# A nanobody against a Xanthobacteraceae globin-sensor domain

The surface this nanobody covers, on a globin-sensor domain-containing protein from Xanthobacteraceae, is mostly helical. One stretch mixes aliphatic side chains with charged and polar ones, while another is rich in aromatic residues.

Target sequence: MATPPDAETVSAPAAPLDFERLVAAVLPLDHYHRELEPLLPDLVRIVQLNDQLNGAFRRIADRAGFAEGGEVERKHLGDDAEAVHTFFEYVYFASPAFLSTVGEWPLGGVRG

Starting nanobody: EVQLVESGGGLVQPGGSLRLSCAASGFTLSEYVAAWFRQAPGKEREFVAESLFEGLIRYGASVVGRFTMSRDDSKNTVYLQMNSLRAEDTAVYYCAAKAYINIFGDYDYWGQGTLVTVSS

Modelled complex:
């Protein structure tokens, strides 16, 4: 016969969110994933330094049950999908992969 | 007190090279996006280059292939190597920085500028 846990024992202390694993799990959902994979440490660093991106990735993790072993799927991007894609695209245009294409376009460089 | 101080501007012949430096103080550059902008007389300020971290750099179309931006976070300094200079590169060059919280927004900090004149 078990006593129901009280509020302080209903949930274990939240495990620290592993942004390296989380960003690595979200990245394959974006079409820039191949070009950005070598830059994963830089992506993680930006997410940790930017409150809006940090919040977006935390919400994605929550929707996926990521701290409890859930897998991130495209549906878990939810309302954060555009912000996450904009972020990845922004970094892509600063990446070595993009710079290696300079000279293949008529004008070269970043287009506005 | 946050400061960005550019140096290295001067007079140079077309086809020549010049290297600009921007020393940051009052904040840790490794937590900031850094950029170079330029403004010619009577024209709007023009984006030149932007560095997220060492090795992650965006360039404006008018300078890509000729200018190389770099940063040394351990020295709190950014650089702009300008090669194959043209008369249209004549401008005051400004160093700028923004925190990563504002990565998609406007730059928060600006230097006073350093003049580059490309003339025969």
């Amino acid at each position: 016969m078990a006593t129901p846990p009280d509020a302080e024992t209903v949930s274990a202390p939240a495990a620290p969110l592993d942004f390296e694993r989380l960003v690595a799990a979200v990245l394959p959902l974006d079409h820039y994933h191949r070009e950005l994979e070598p830059l994963l440490p830089d992506l993680v660093r930006i997410v940790q330094l930017n409150d809006q991106l940090n919040g977006a990735f935390r919400r994605i993790a929550d929707r996926a049950g990521f701290a409890e072993g859930g897998e991130v799927e495209r549906k878990h991007l939810g309302d954060d999908a555009e912000a996450v894609h904009t972020f990845f695209e922004y970094v892509y245009f600063a990446s070595p992969a993009f710079l290696s294409t300079v000279g293949e376009w008529p004008l070269g460089g970043v287009r506005g | 007190e946050v400061q960005l101080v550019e140096s290295g501007g001067g007079l140079v012949q077309p086809g020549g090279s010049l290297r600009l430096s921007c020393a940051a103080s009052g904040f840790t550059l490794s937590e900031y996006v850094a950029a170079w902008f330029r403004q010619a007389p009577g024209k709007e300020r023009e984006f030149v280059a932007e560095s997220l971290f060492e090795g992650l750099i965006r360039y404006g179309a008018s300078v890509v292939g000729r200018f190389t931006m770099s940063r040394d976070d351990s020295k709190n300094t950014v650089y702009l190597q300008m090669n194959s200079l043209r008369a249209e590169d004549t401008a005051v060059y400004y160093c700028a920085a923004k925190a990563y919280i504002n990565i998609f927004g406007d730059y928060d900090y600006w230097g006073q500028g350093t003049l580059v004149t490309v003339s025969s």

Numbering runs sequentially along each chain and follows no antibody scheme. Initially, the binder's CDR1 meets target R45, CDR2 spans target L39 to I46 and Y90 to L99, and CDR3 reaches the patches around target N50 and F87. All structures and binding outcomes here come from computation, with no experimental measurement.

## Trial 1: F53L

Binder F53, in CDR2, lies against target D42, R45 and I46. After F53L, predicted affinity is level with the starting design, so F53 stays. Leucine keeps target D42 and I46 but loses R45, and binder R58 leaves target F93. The aromatic ring appears dispensable.

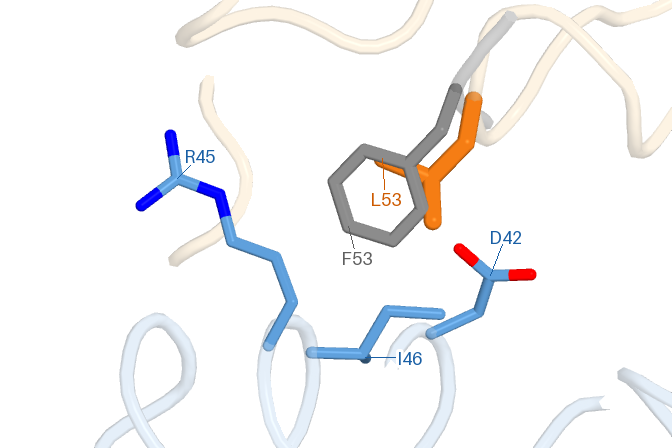
F53L beside target D42, R45 and I46, with the old side chain gray, the new one orange and target residues blue. These views use one predicted model apiece and draw its polar contacts as dashes; a bond that most other predictions lack is treated as absent in the text.

## Trial 2: I101V

Binder I101, in CDR3, touches target D51 and hydrogen-bonds through its backbone to target N50. With I101V, modelled binding is essentially unaffected, and I101 remains. The bond survives, while the D51 contact and binder L52's contact with target V91 disappear. The backbone probably matters more here than the side chain.

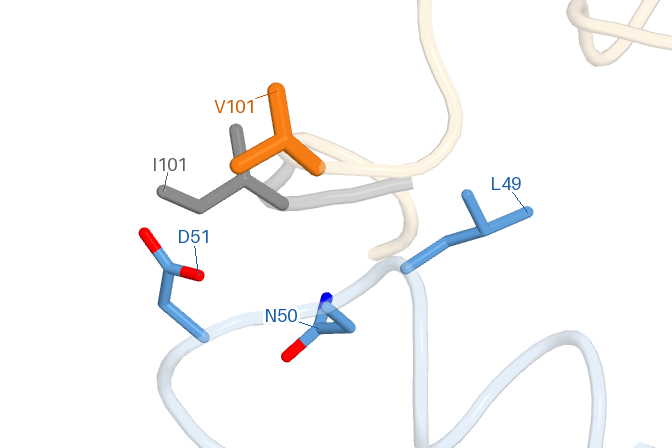
I101V near target L49, N50 and D51.

## Trial 3: R58Y

Binder R58, in CDR2, rests on target Y90, F93 and A94. R58Y registers as a predicted regression and is dropped. The variant cannot be placed reliably, so contacts do not explain the loss.

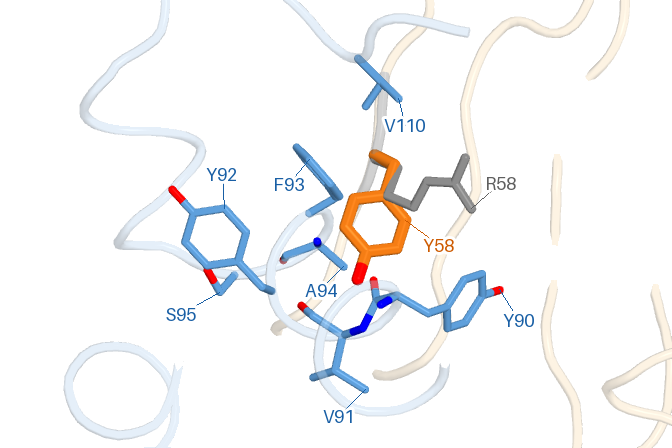
R58Y laid onto the earlier pose, near target Y90, F93 and A94.

## Trial 4: S30Q/F53E/L56M/I57V

Binder S30 and I57 make backbone hydrogen bonds to target R45 and A94, respectively. F53 covers target D42, R45 and I46, and L56 meets target L39, D42 and A94. After S30Q/F53E/L56M/I57V, the binder is expected to lose affinity, and the set is discarded. No dependable pose emerges, and no single substitution can be blamed.

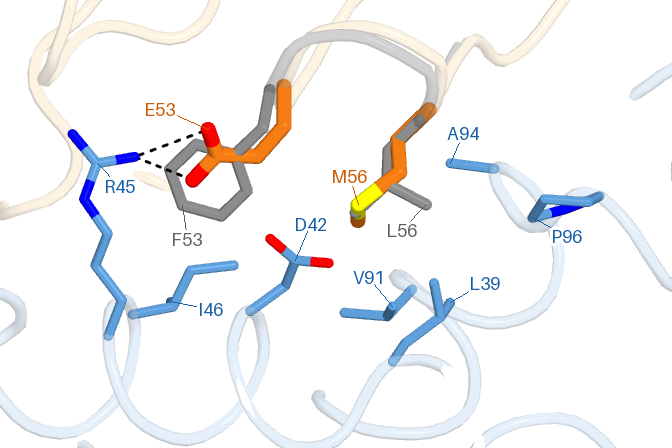
L56M and F53E near target L39, D42, R45, I46 and A94.

## Trial 5: I103L

Binder I103, in CDR3, leans on target Y90. With I103L, predicted binding improves, making this the best design so far. Leucine touches the same residue, so contacts alone do not explain the gain. Moving the branch away from the backbone may let it fit the ring better.

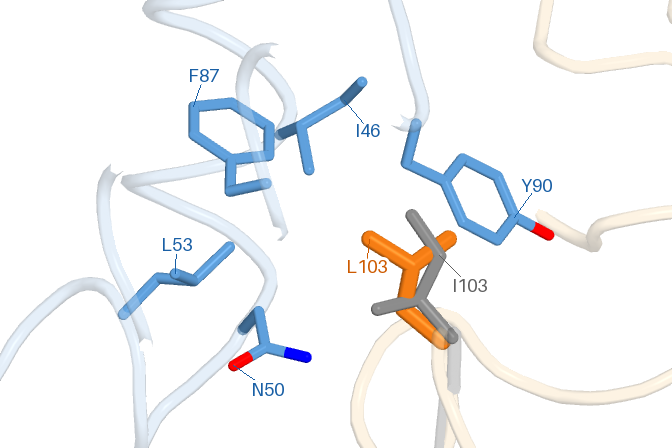
I103L among target I46, L53, F87 and Y90.

## Trial 6: E50Y/L52F/L56Q/I57L

In CDR2, binder E50 hydrogen-bonds to target Y90, L52 touches target Y90 and A94, and L56 and I57 also engage A94. E50Y/L52F/L56Q/I57L marks a large computed regression and is rejected. Its binding geometry is uncertain. Crowding around Y90 and a polar replacement for L56 are plausible causes, neither tested alone.

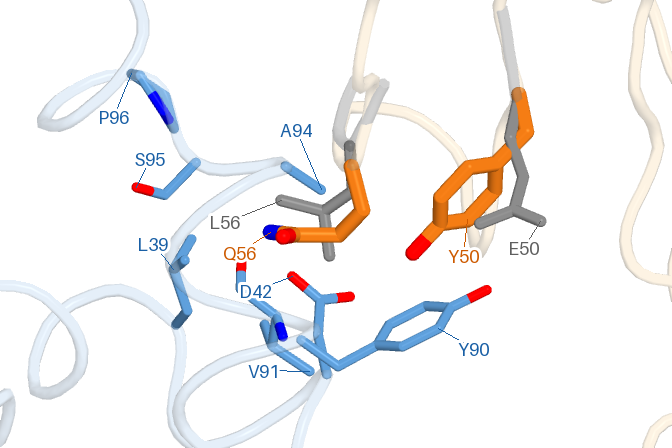
L56Q and E50Y laid onto the earlier pose, near target L39, D42, Y90 and A94.

## Trial 7: F53I

Binder F53 still contacts target D42, R45 and I46. After F53I, predicted affinity falls, so phenylalanine is retained. There is no trustworthy pose to inspect. Since leucine is tolerated in trial 1, branching next to the backbone may be the difficulty.

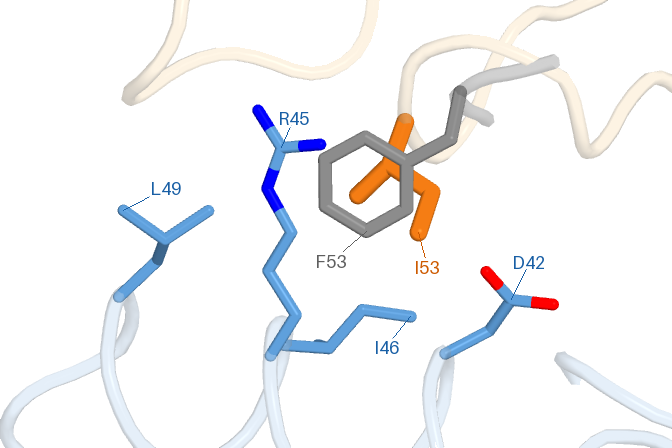
F53I beside target D42, R45, I46 and L49.

## Trial 8: G55N

Binder G55, in CDR2, only grazes target A94. With G55N, computed binding is about the same, and glycine stays. Asparagine merely brushes target A94 and P96, apparently finding no useful partner.

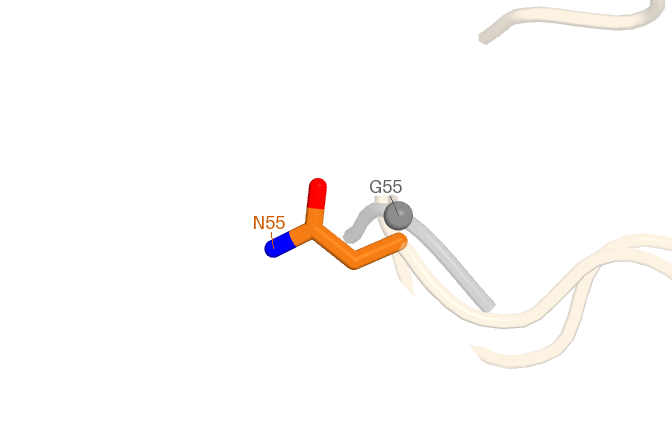
G55N, with no target residue close enough to be drawn.

## Trial 9: L52P/F53D/Y100I/I101S

Binder L52 touches target Y90 and A94, and F53 touches target D42, R45 and I46. In CDR3, Y100 lies on target I46 and L49, I101 lies on target N50 and D51, and both backbones bond to N50. L52P/F53D/Y100I/I101S is a large predicted improvement, and all four substitutions are carried forward.

P52 keeps target Y90, I100 keeps target I46 and L49, and both bonds to N50 persist. Binder L56 gains target V91, but R58 loses target F93, F104 loses target L53 and F87, and D53 sits near the like charge of target D42. These contacts do not readily explain the gain. Proline may stiffen CDR2, or isoleucine may fit its patch better, but this trial cannot separate the effects.

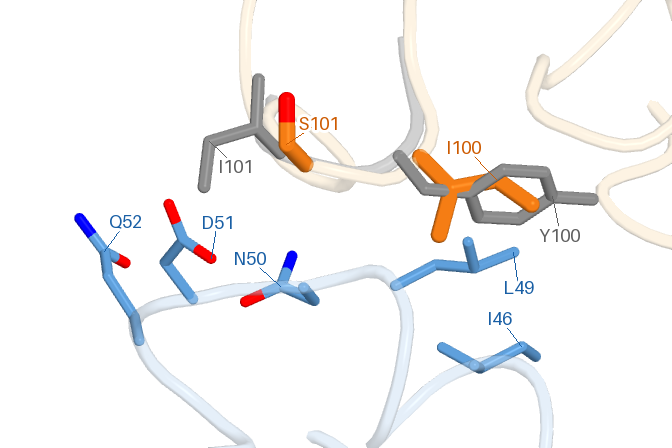
Y100I and I101S near target I46, L49, N50 and D51.

## Trial 10: F104P

Binder F104, in CDR3, sits against target T86 and Y90. After F104P, the binder is predicted to lose much affinity, so F104 stays. The complex is not modelled with confidence. Proline removes a broad aromatic face and restricts the backbone, and either could be costly.

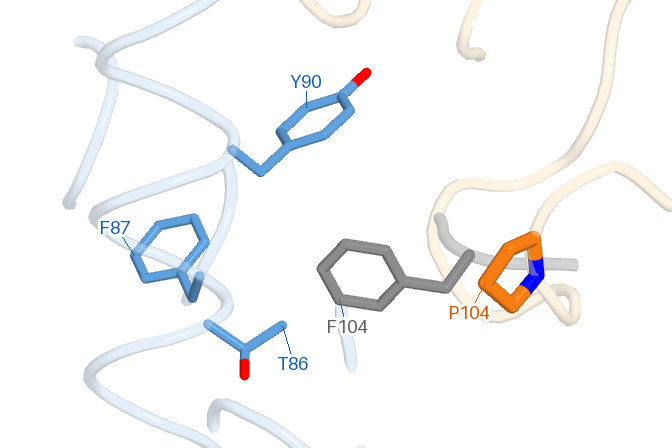
F104P laid onto the earlier pose, beside target T86, F87 and Y90.

## Trial 11: S30T

Binder S30, in CDR1, bonds through its backbone to target R45. With S30T, predicted binding holds steady, and serine is kept. The bond remains, as expected of a main-chain interaction, and binder E31 picks up target L49 without evident benefit.

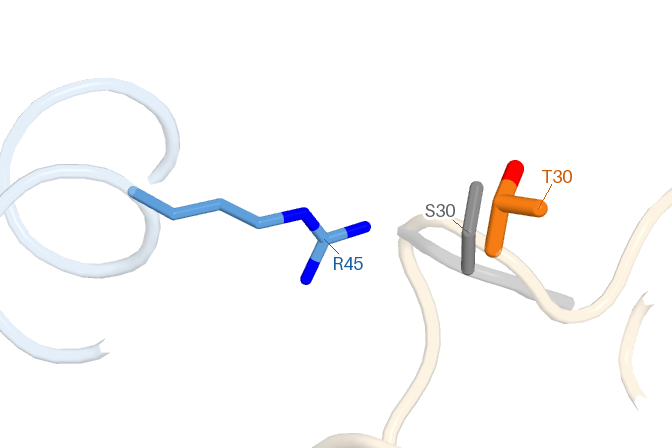
S30T beside target R45.

## Trial 12: D53N/R58W/I100L/F104T

Binder D53 lies near target D42, R58 touches target Y90 and A94, I100 engages target I46, L49 and N50, and F104 meets target T86 and Y90. D53N/R58W/I100L/F104T amounts to a steep computed decline and is set aside. No reliable pose results. Any relief of charge repulsion seems outweighed, perhaps by the changes at 58 and 104, where single substitutions have already fared poorly.

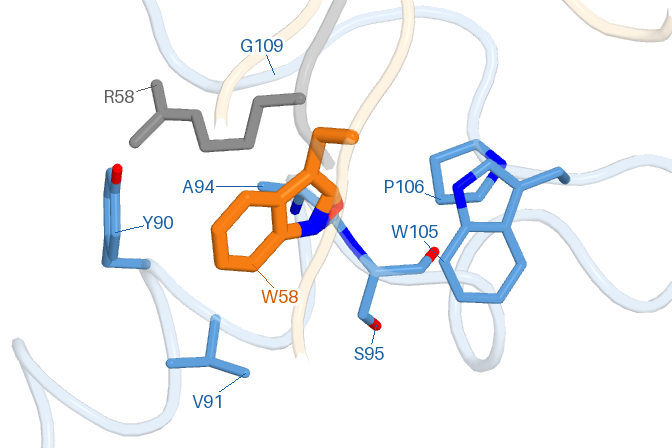
R58W near target Y90, A94, W105 and P106.

## Trial 13: S30G/D53Q/S101G/L103M

The backbones of binder S30 and S101 bond to target R45 and N50, while D53 neighbours target D42 and L103 touches target Y90. After S30G/D53Q/S101G/L103M, expected affinity drops sharply, and none is kept. The binder's placement is unresolved. The glycines might loosen the bonded loops, though the other substitutions could also contribute.

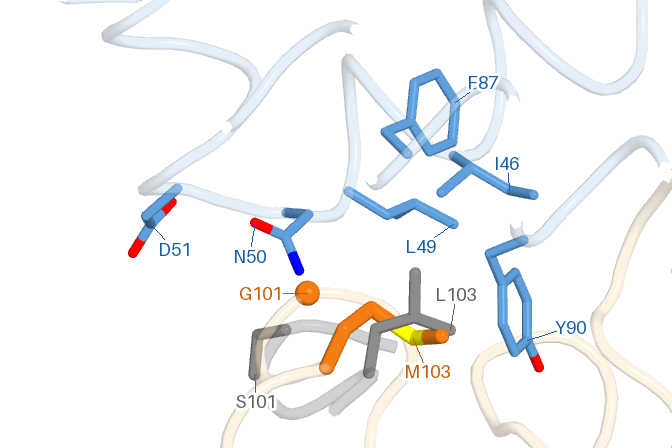
L103M and S101G laid onto the earlier pose, near target N50, D51, F87 and Y90.

## Trial 14: L56I

Binder L56 nestles among target L39, D42, V91 and A94. With L56I, modelled binding suffers, and leucine stays. Isoleucine retains only D42 and V91. Binder I57 also loses its backbone bond to target A94, and Y59 leaves target L99, suggesting that the altered branching displaces this stretch of CDR2.

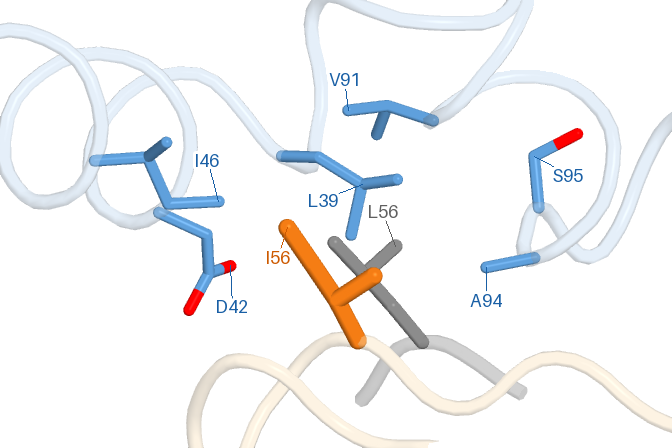
L56I among target L39, D42, V91 and A94.

## Trial 15: G55R

Binder G55 has only glancing contact with target A94 and P96. G55R brings a predicted improvement and joins the best design so far. Arginine forms a salt bridge with target D42 and a hydrogen bond to the backbone of target P38. Its reach and positive charge, which asparagine lacks, probably account for the gain.

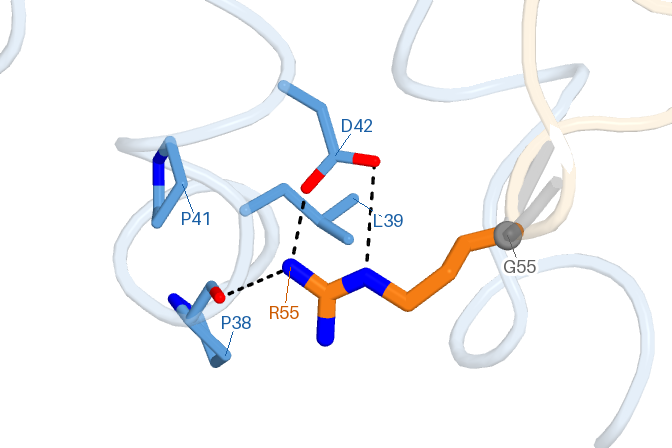
G55R near target P38, L39, P41 and D42.

## Trial 16: E50L/L56G/I57V/L103W

Binder E50 bonds to target Y90, and I57 to target A94. L56 contacts target L39, V91 and A94, while L103 contacts target F87 and Y90. After E50L/L56G/I57V/L103W, computed affinity is far lower, and the set is dropped. Without a credible pose, the causes are conjectural: L50 cannot make the side-chain hydrogen bond, G56 offers little packing, and W103 may be too bulky.

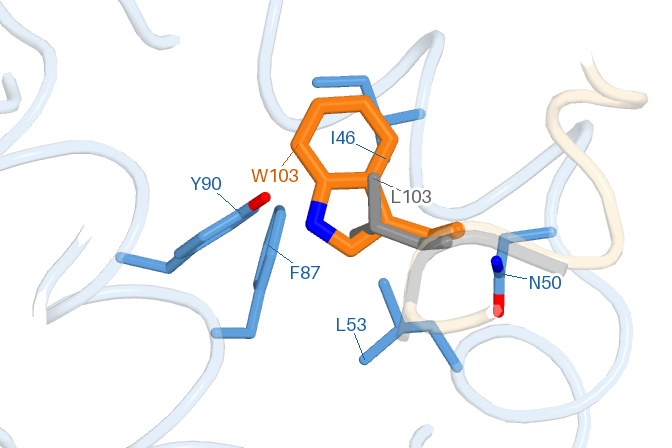
L103W among target I46, L53, F87 and Y90.

## Trial 17: I100Y

Binder I100 covers target I46 and L49 and bonds through its backbone to target N50. With I100Y, which restores the starting residue, predicted binding suffers greatly, so isoleucine stays.

Tyrosine keeps these contacts and adds a hydrogen bond to target R45. However, binder P52 loses target I46, and S101 loses its bond to target N50. The larger ring, accommodated in the starting design, seems to disturb its neighbours in the remodelled loops.

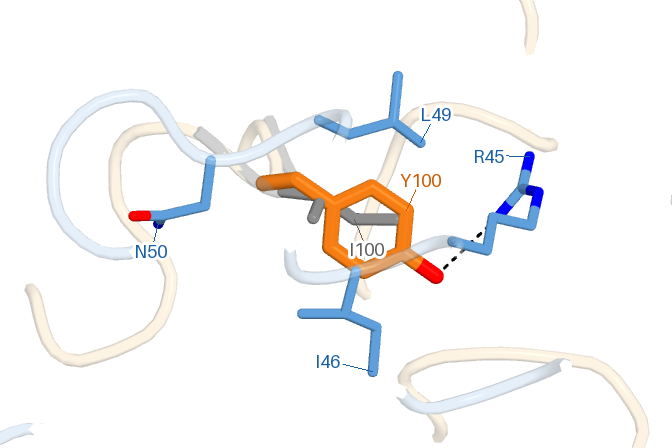
I100Y beside target R45, I46, L49 and N50.

## Trial 18: R58M

Binder R58 lies along target Y90, F93 and A94. R58M shows no appreciable predicted change from the best design so far, and arginine remains. Methionine preserves those contacts. Given the loss with tyrosine, a flexible, unbranched chain probably matters more than charge.

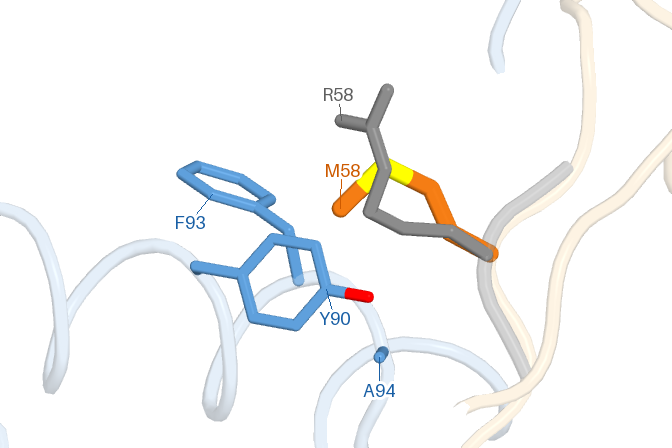
R58M against target Y90, F93 and A94.

## Trial 19: S30E

Binder S30 holds target R45 by a backbone hydrogen bond. After S30E, predicted affinity is on a par with the best design so far, which keeps serine. Glutamate retains the bond and adds packing and a salt bridge with R45, while binder E31 gains target L49. The cost of taking water away from the charges may cancel the benefit.

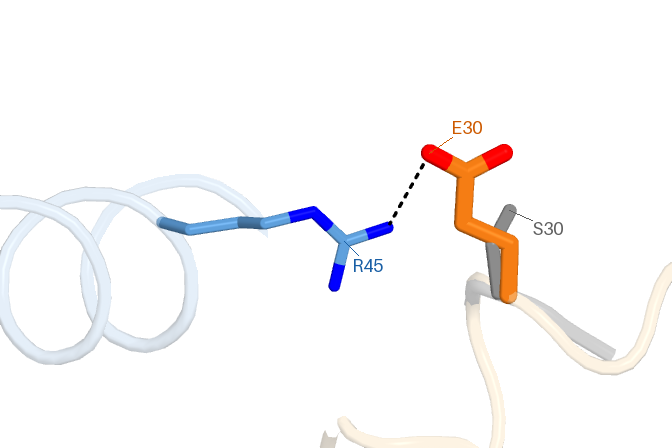
S30E beside target R45.

## The final design

The best design overall comes from trial 15 and carries L52P/F53D/G55R/Y100I/I101S/I103L. It is predicted to bind far better than the start, and its interface is modelled with confidence.

Final sequence: EVQLVESGGGLVQPGGSLRLSCAASGFTLSEYVAAWFRQAPGKEREFVAESPDERLIRYGASVVGRFTMSRDDSKNTVYLQMNSLRAEDTAVYYCAAKAISNLFGDYDYWGQGTLVTVSS

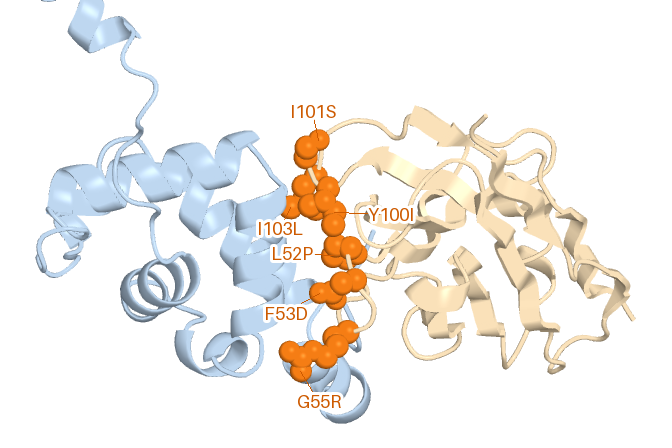
The final complex, with the target pale blue, the binder pale orange and side chains that differ from the start as orange spheres.

## What this target wants from a binder

The predictions favor a largely hydrophobic enclosure of target Y90, formed by binder P52, R58, L103 and F104, with a hydrogen bond from E50. They prefer leucine to isoleucine at 103, phenylalanine to proline at 104, and flexible arginine or methionine to tyrosine at 58. The individual contributions of E50 and P52 remain untested.

In CDR2, they favor leucine at 56, the backbone bond from I57 to target A94, and arginine at 55 to reach target D42. In the final CDR3, they favor compact isoleucine at 100 against target I46 and L49, with the backbones of 100 and 101 bonded to target N50. Binder positions 30 and 101 appear to work mainly through their backbones and tolerate some side-chain variety.

The predictions argue against isoleucine at 53 or 56, a return to tyrosine at 100, and most sets that replace several contacting residues at once. An added hydrogen bond or salt bridge does not guarantee better modelled binding, especially when neighbouring backbone bonds are lost in exchange.